# An antibody Fv against a PIN-family protein from Mucilaginibacter

The starting design was an antibody Fv modelled against a putative toxin-antitoxin system toxin component of the PIN family, from Mucilaginibacter.

Target sequence: MTIVLDCNIWLSLAISRQTNFLYQLQKSGINVATCQDLFEELSNVLSRSKFKKYFSDVDIKNLLDIYNLITNTYHISKIERVVSDKKDNYLFALSKMAKADYFITGDKLLLQVNKYELTLMVTLSDFKKIVAANF

Starting design: VH: EVQLQQSGAELVKPGSSVKISCKTSGDTSTYLRMNWVKQSHGKSLEWIGNINPKTGNTRYNQKFKGKATLTVDKSSSTAYIQLNSLTSEDSAVYYCARRGTRSAGGAPSGFAYWGQGTTLTVSS VL: DIVMTQSPASLSASVGDTVTITCRASEFVDKLLTWYQQKQGGSPQLLVYAVKFLADAVPSRFSGSGSGTQFSLKINRLQPEDFGTYYCQHFASLPTAFGGGTKLEIK

Computed backbone of the complex, before any changes:
């Protein structure tokens, strides 16, 4: 199984202290796909002053260590327009390149896409149920 | 192509045990669990449980805990269900089933692969 | 445990008819709902996944709809090969559970 986690899912798991779920994905043999654009978006969000009340420097290091441990990086050469927000279209390109089964997001506009190619758009809550039922 | 091949029909006496096999061929590289499903009266479908083919870890529907025991033989890519203390209520068709992985036109959820079914008849 | 209530239990229809089968969950299952078709003497076959997406080679005259706890499978212009039994299933929790089935018979 191959998945894509949007940037806000990485942040949500860290803020809610659910990083054990990320280790569970690796132990289950689930391929967590990423790319340079996702790493840059995550790094930029973690550097913002309004997130510093949620994250110490140690918390940020721990999240990035988990990210580096569990992800496989893909090179994105073609980005098609799927949605109007151009920052989200690289995630669809990543999903296609990695042949992802699931794209996990909380964004309602991305969830309205519902399916892109063979990739199903799901919430984190639904994805946790899928993992619990199948792994 | 993934294919699930089950052992043949069984006719057994009440109080005995039976073991049904499900052999996987094709793509076996996934960590996905093998599921077992009971079909009673040619209509009702009930999920019995599943087993992780790599670790042997099991999950059971509470209704079938104590009735069914799920095992795997990793060397032969074969999953098993053992049914104990058989009664006429255990007479049914038993399926193994597995969810799909990504493929062209494949389903990312639901049971995409089913065995052919094994008919169990418990007769006095 | 989440209970799936499927209706009707049986349905007689003619070739060319449009039929609708419903499935209700006792708890919220969102997108985690699947439909199967089982022809006589065969195993269940995946028909619709994630409420509305057709499995490979399934004709476009099949459509799934619904959300939350209420779901439907619609078959337009019923064909002879569509007769059989239809099941819904949820994957929202363990145990996963099936509806009681709808037997679709030729009139």
């Amino acid at each position: 199984m191959t998945i894509v986690l949007d940037c806000n899912i990485w942040l949500s798991l860290a803020i809610s202290r659910q990083t054990n779920f990320l280790y569970q994905l690796q132990k289950s043999g689930i391929n967590v796909a990423t790319c340079q654009d996702l790493f840059e978006e995550l790094s930029n969000v973690l550097s913002r002053s309004k997130f510093k009340k949620y994250f110490s420097d140690v918390d940020i290091k721990n999240l990035l260590d988990i990210y580096n441990l569990i992800t496989n990086t893909y090179h994105i050469s073609k980005i098609e327009r799927v949605v109007s927000d151009k920052k989200d279209n690289y995630l669809f390109a990543l999903s296609k390149m990695a042949k992802a089964d699931y794209f996990i997001t909380g964004d309602k506009l991305l969830l309205q896409v519902n399916k892109y190619e063979l990739t199903l758009m799901v919430t984190l809550s639904d994805f946790k149920k899928i993992v619990a039922a199948n792994f | 192509e993934v294919q699930l091949q089950q052992s043949g029909a069984e006719l057994v006496k009440p109080g005995s045990s039976v073991k049904i096999s499900c052999k996987t061929s094709g793509d076996t590289s996934t960590y996905l669990r093998m599921n077992w499903v009971k079909q009673s009266h040619g209509k009702s479908l009930e999920w019995i449980g599943n087993i992780n083919p790599k670790t042997g870890n099991t999950r059971y529907n509470q209704k079938f805990k104590g009735k069914a025991t799920l095992t795997v033989d990793k060397s032969s890519s074969t999953a098993y269900i053992q049914l104990n203390s058989l009664t006429s209520e255990d007479s049914a068709v038993y399926y193994c089933a597995r969810r799909g992985t990504r493929s062209a036109g494949g389903a990312p959820s639901g049971f995409a692969y089913w065995g052919q079914g094994t008919t169990l008849t418990v007769s006095s | 445990d989440i209970v799936m209530t499927q209706s009707p239990a049986s349905l007689s229809a003619s070739v060319g008819d449009t039929v609708t089968i419903t499935c209700r969950a006792s708890e919220f299952v969102d997108k985690l709902l699947t439909w199967y078709q089982q022809k006589q003497g065969g195993s269940p076959q995946l028909l619709v996944y994630a409420v509305k997406f057709l499995a490979d080679a399934v004709p476009s005259r099949f459509s799934g709809s619904g959300s939350g706890t209420q779901f439907s499978l619609k078959i337009n212009r019923l064909q002879p090969e569509d007769f059989g039994t239809y099941y819904c299933q949820h994957f929202a929790s363990l145990p996963t559970a099936f509806g009681g089935g709808t037997k679709l018979e030729i009139k």

Binder residues are marked HC (heavy chain) or LC (light chain) and numbered sequentially along each chain; unmarked residues belong to the target. All structures and outcomes were computed, and none was confirmed by experiment.

The HC gathered around the target's C-terminus, Ala132 to Phe135, while CDR-H3 reached Tyr102 and the loop around it. The LC lay against Asn114, Lys115, Leu120 and the helix bearing Asp126, Lys129 and Ile130. Each variant was compared with its parent, the best design up to then.

## Serine at LC 30, asparagine at LC 53

With serine in place of LC Asp30 and asparagine in place of LC Phe53, the variant was predicted to bind about as well as the parent, which was retained. In CDR-L1, serine replaced a like-charge encounter with Asp126 by a hydrogen bond. In CDR-L2, asparagine hydrogen-bonded to Asn114 but gave up the ring's packing on Asn114, Lys115 and Leu120. Gains and losses may have cancelled.

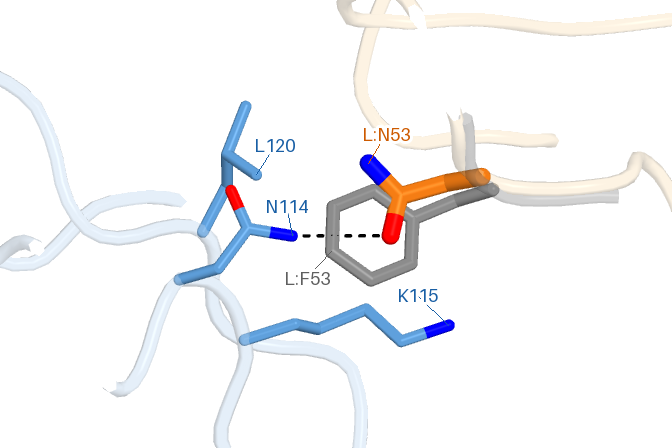
Asparagine in place of LC Phe53 near Asn114, Lys115 and Leu120, with the old side chain gray, the new orange and target residues blue. Throughout, dashed lines are the polar contacts of just the one model drawn; the text counts only contacts that most of the models share.

## Serine at LC 30, tyrosine at LC 91

Serine in place of LC Asp30, with tyrosine in place of LC Phe91, gave a better modelled interface, and this variant became the parent. Serine again hydrogen-bonded to Asp126. In CDR-L3, phenylalanine had only grazed Lys129, whereas tyrosine packed on Ile130. Relieved repulsion and added packing were both plausible contributors, but neither mutation was tested alone.

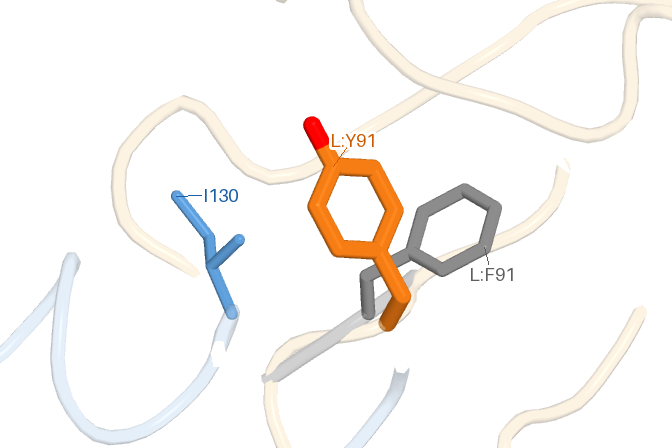
Tyrosine in place of LC Phe91, with Ile130.

## Arginine at LC 52

Following the introduction of arginine in place of LC Lys52, predicted binding was essentially unchanged, and the parent stood. Both cationic side chains merely brushed Asn114 from CDR-L2. LC Lys31 lost its hydrogen bonds to Asn114 and the Met121 backbone, apparently at little cost.

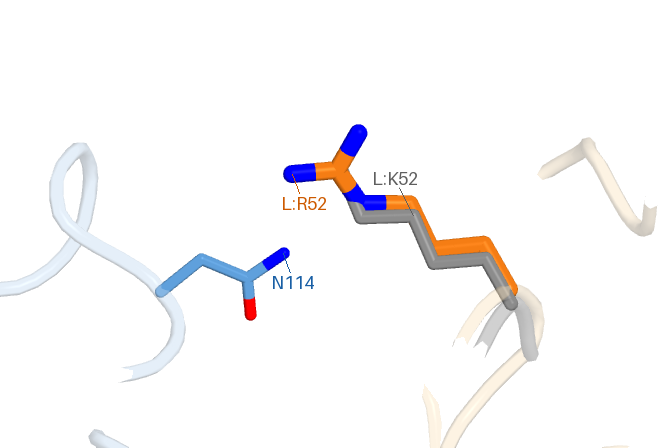
Arginine in place of LC Lys52, with Asn114.

## Isoleucine at HC 32

The variant with isoleucine in place of HC Leu32 was predicted to bind more weakly than the parent and was dropped. Leucine had packed on Phe135 from CDR-H1, but isoleucine found no steady contact, and neighbouring HC Arg33 lost its backbone hydrogen bond with Asn134. Branching closer to the main chain may have suited this loop less well.

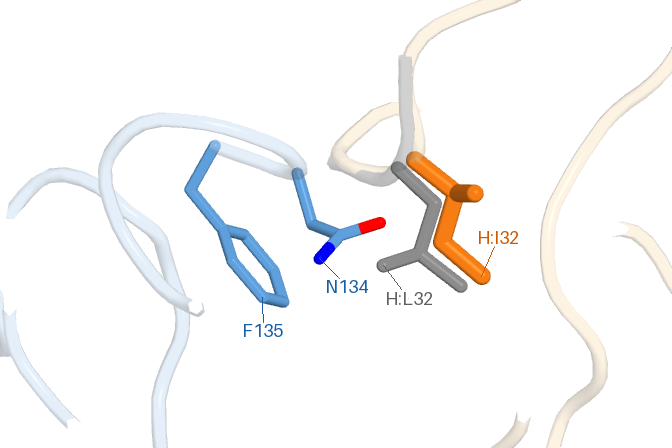
Isoleucine in place of HC Leu32, with Asn134 and Phe135.

## Aspartate at HC 31, lysine at HC 33, glutamate at HC 59

With aspartate in place of HC Tyr31, lysine in place of HC Arg33 and glutamate in place of HC Arg59, the computed interface was poorer, so the parent remained. Aspartate lost tyrosine's packing on Ser28 and Gly29. Lysine still packed on Asn134 and Phe135, but hydrogen-bonded to the backbone of Ala132 instead of Phe135. In CDR-H2, glutamate lost arginine's bonds to the Ala132 and Phe135 backbone, as expected of a carboxylate, which cannot donate hydrogen bonds to carbonyls.

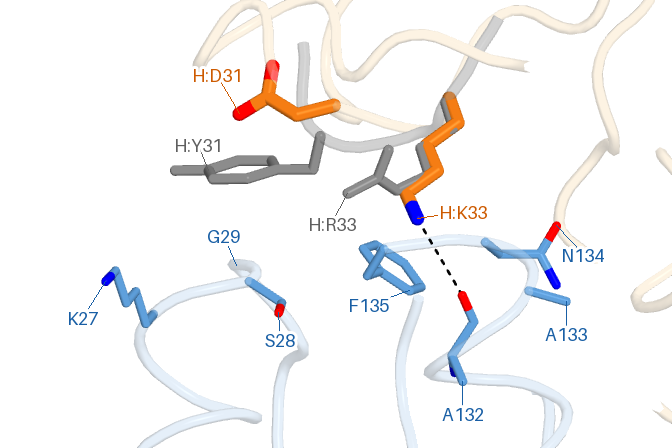
Lysine in place of HC Arg33 and aspartate in place of HC Tyr31, near Ser28, Gly29 and Ala132 to Phe135.

## Proline at HC 99

After proline was put in place of HC Arg99, the complex showed improved predicted binding, and the mutation was carried forward. Proline kept arginine's packing on Asn134 but lost its hydrogen bond to Tyr102, while HC Pro108 gained packing on Asp101. Since proline restricts the backbone, it may have favored a useful CDR-H3 conformation, outweighing the lost bond.

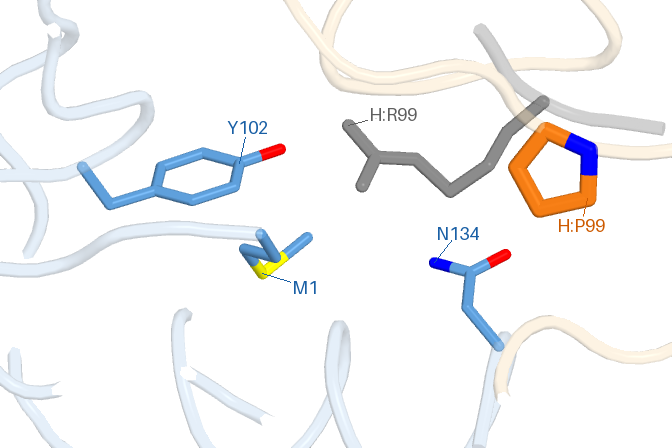
Proline in place of HC Arg99, with Met1, Tyr102 and Asn134.

## Glutamine at HC 33, histidine at HC 50

Against this new parent, the variant with glutamine in place of HC Arg33 and histidine in place of HC Asn50 was predicted to bind less tightly and was set aside. Glutamine preserved arginine's contacts with Asn134 and Phe135. In CDR-H2, histidine hydrogen-bonded to the backbone of Ala133, a residue asparagine had scarcely reached. The contacts did not explain the decline, though loss of positive charge near the terminal carboxylate could have mattered.

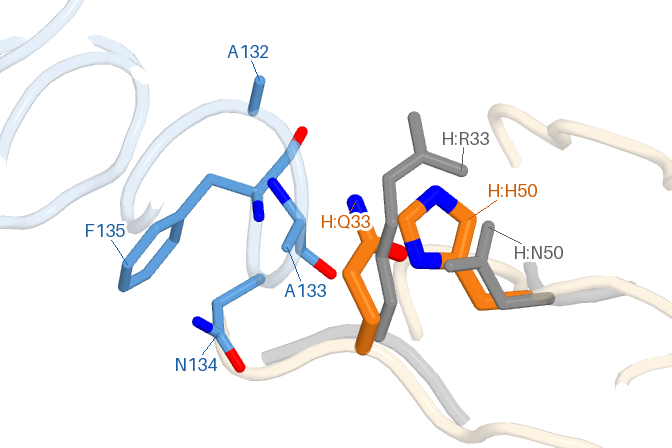
Glutamine in place of HC Arg33 and histidine in place of HC Asn50, with Ala132 to Phe135.

## Tyrosines at HC 33 and 59, glutamine at LC 53

Tyrosine in place of both HC Arg33 and HC Arg59, with glutamine in place of LC Phe53, gave a far worse modelled interface and was not kept. The binder adopted a different pose. HC Tyr33 packed on Ala132 and Phe135 but left Asn134, HC Tyr59 traded a hydrogen bond to Ala132 for packing there and on Lys129, and LC Gln53 held no steady contact. Aromatic packing seemed a poor substitute for the original network.

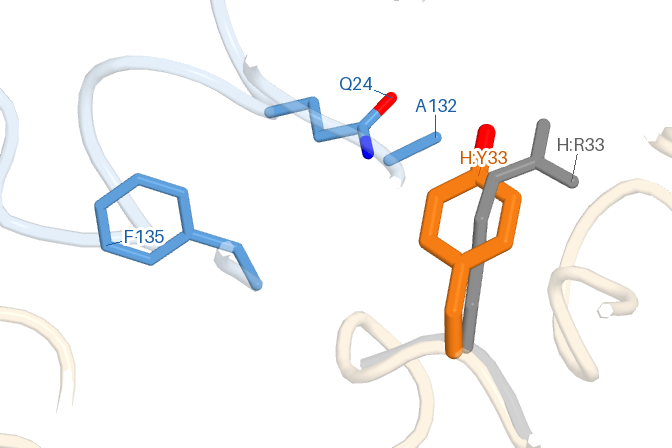
Tyrosine in place of HC Arg33 near Gln24, Ala132 and Phe135, with the old binder laid onto the new pose.

## Isoleucine at HC 32, tryptophan at LC 49

Following the introduction of isoleucine in place of HC Leu32 and tryptophan in place of LC Tyr49, predicted binding was impaired, and the parent stayed. Isoleucine did pack on Phe135 this time. At the framework position, tryptophan packed on Lys115 and Leu120 but lost tyrosine's hydrogen bond to Lys115. Isoleucine alone had already been unfavorable, so tryptophan's share was uncertain.

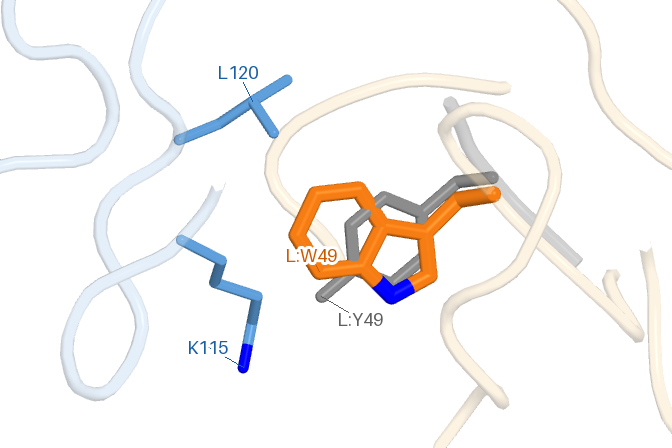
Tryptophan in place of LC Tyr49, with Lys115 and Leu120.

## Glycine at HC 33, asparagine at LC 32, tyrosine at LC 53

The variant with glycine in place of HC Arg33, asparagine in place of LC Leu32 and tyrosine in place of LC Phe53 was predicted to bind far more weakly and was discarded. Glycine surrendered nearly all contact with Asn134 and Phe135. Asparagine lost leucine's packing across Asp126, Lys129 and Ile130. Tyrosine kept the ring's packing and added a hydrogen bond to Asn114, so the other mutations were the likelier causes.

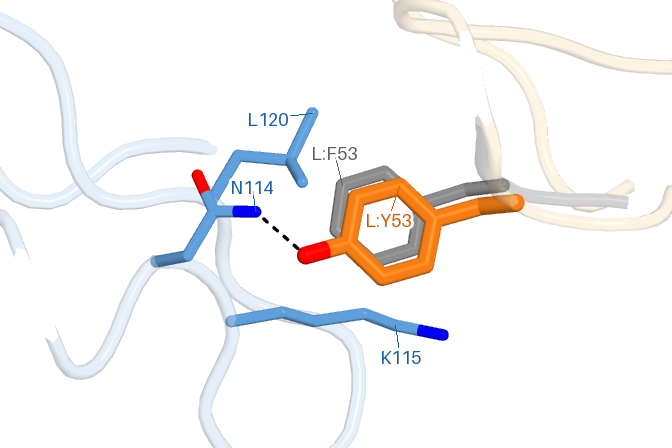
Tyrosine in place of LC Phe53, with Asn114, Lys115 and Leu120.

## Alanine at HC 32, methionine at HC 33, tryptophan at LC 49

With alanine in place of HC Leu32, methionine in place of HC Arg33 and tryptophan in place of LC Tyr49, the computed interface was much poorer, leaving the parent in place. Alanine no longer reached Phe135, and methionine packed on Asn134 and Phe135 without arginine's hydrogen bonds. Tryptophan packed only on Lys115, and HC Pro99 lost Asn134. A loosened hold on the C-terminus probably contributed.

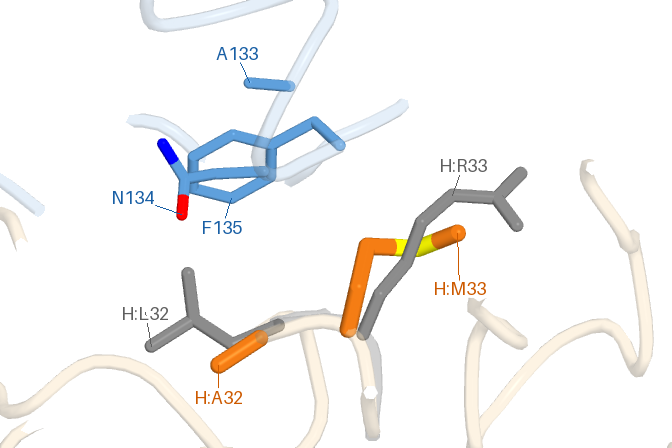
Methionine in place of HC Arg33 and alanine in place of HC Leu32, with Ala133, Asn134 and Phe135.

## Asparagine at HC 31

After asparagine was put in place of HC Tyr31, predicted binding stayed about level, and the parent was retained. The smaller amide lost Gly29 but still packed on Ser28 and Phe135, and it added a hydrogen bond to the Ser28 backbone. An aromatic ring appeared dispensable here.

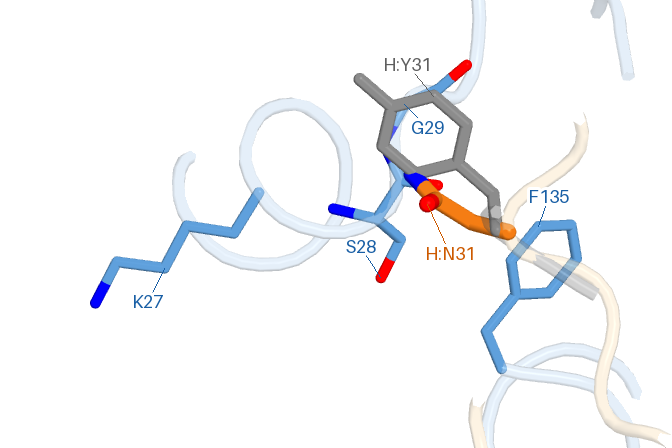
Asparagine in place of HC Tyr31, with Ser28, Gly29 and Phe135.

## Arginine at HC 103

The variant with arginine in place of HC Ser103 was predicted to bind much like the parent and was not adopted. Serine had made no steady contact from CDR-H3, whereas arginine hydrogen-bonded to the Ala98 backbone. HC Pro108 meanwhile lost packing on Asp101 and Tyr102, perhaps offsetting the gain.

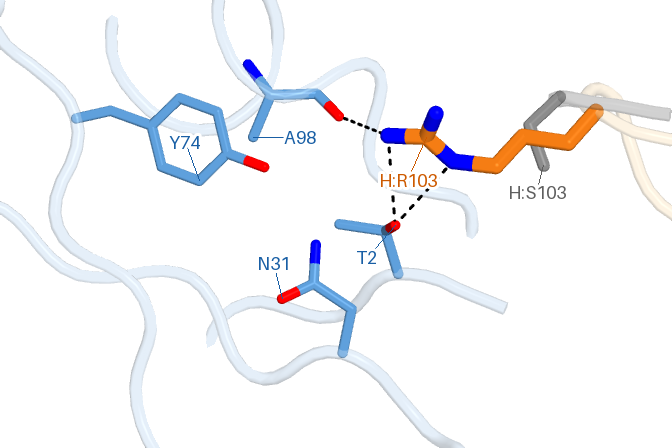
Arginine in place of HC Ser103, with Thr2, Asn31, Tyr74 and Ala98.

## Lysine at HC 32, valine at HC 59, tyrosine at HC 102

Lysine in place of HC Leu32, valine in place of HC Arg59 and tyrosine in place of HC Arg102 gave a much worse modelled interface, and the parent stood. Lysine left Phe135 and only skimmed Met1, while valine lost the hydrogen bond to Ala132. Tyrosine kept the backbone bond to Asp101 and packed on Lys99, Glu117 and Leu118. HC Tyr31 and HC Arg33 also lost contacts, suggesting that disruption around the C-terminus dominated.

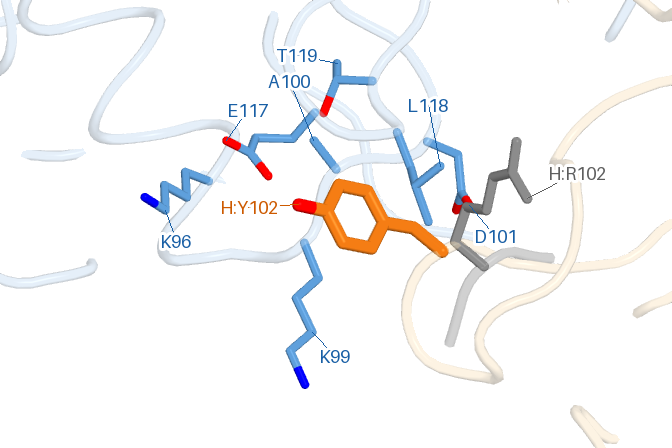
Tyrosine in place of HC Arg102, with Lys99, Asp101, Glu117 and Leu118.

## Asparagine at HC 31, glycine at HC 109, asparagine at LC 53

Following the introduction of asparagine in place of HC Tyr31, glycine in place of HC Ser109 and asparagine in place of LC Phe53, predicted binding improved, and all three were kept. The asparagines again hydrogen-bonded to Ser28 and Asn114, respectively. Serine had hardly met Tyr102, but glycine's backbone hydrogen-bonded to it, taking over from HC Pro108, which now packed on Leu120. HC Arg102 gained a bond to the Glu117 backbone. Glycine's flexibility may have let CDR-H3 settle differently, although its effect was never isolated.

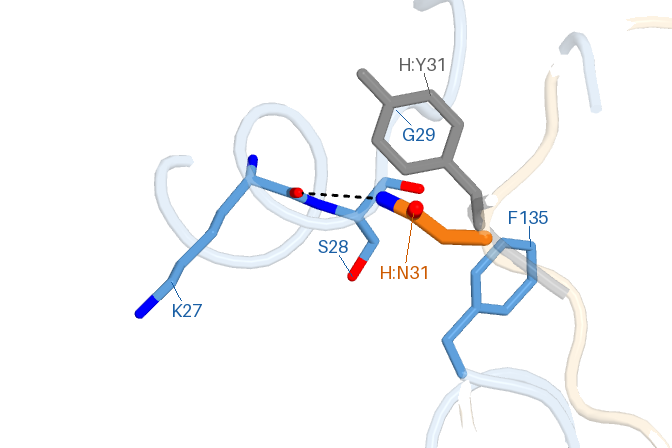
Asparagine in place of HC Tyr31, with Lys27, Ser28, Gly29 and Phe135.

## The final design and the target's preferences

That variant was the best overall, with a confidently modelled interface and far better predicted binding than the start. It carried HC Asn31, HC Pro99, HC Gly109, LC Ser30, LC Asn53 and LC Tyr91.

Final design: VH: EVQLQQSGAELVKPGSSVKISCKTSGDTSTNLRMNWVKQSHGKSLEWIGNINPKTGNTRYNQKFKGKATLTVDKSSSTAYIQLNSLTSEDSAVYYCARPGTRSAGGAPGGFAYWGQGTTLTVSS VL: DIVMTQSPASLSASVGDTVTITCRASEFVSKLLTWYQQKQGGSPQLLVYAVKNLADAVPSRFSGSGSGTQFSLKINRLQPEDFGTYYCQHYASLPTAFGGGTKLEIK

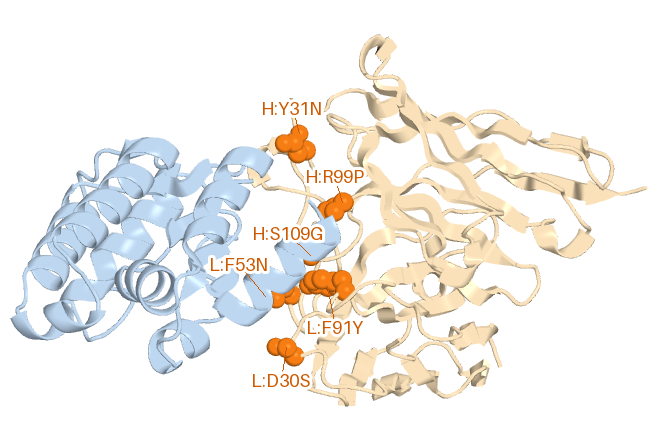
The final complex, with the target pale blue, the binder pale orange and side chains that differ from the start as orange spheres.

The predictions favored a firm hold on the target's C-terminus, with HC Leu32 packing on Phe135 and HC Arg33 and HC Arg59 donating hydrogen bonds to the terminal backbone. Every variant that altered these positions fared worse, although only HC Leu32 was changed alone. In CDR-H3, they favored proline at HC 99 and, in combination, glycine at HC 109, while HC Arg102 lay between the Lys99 and Leu118 loops.

On the LC, they favored a small neutral hydrogen-bonding side chain facing Asp126, together with tyrosine against Ile130 and leucine retained across that helix. Asparagine sufficed at HC 31 and LC 53. On this computed evidence, a binder should avoid an acid opposite Asp126, and should not trade the leucine and arginines around the C-terminus for shorter, acidic or aromatic side chains.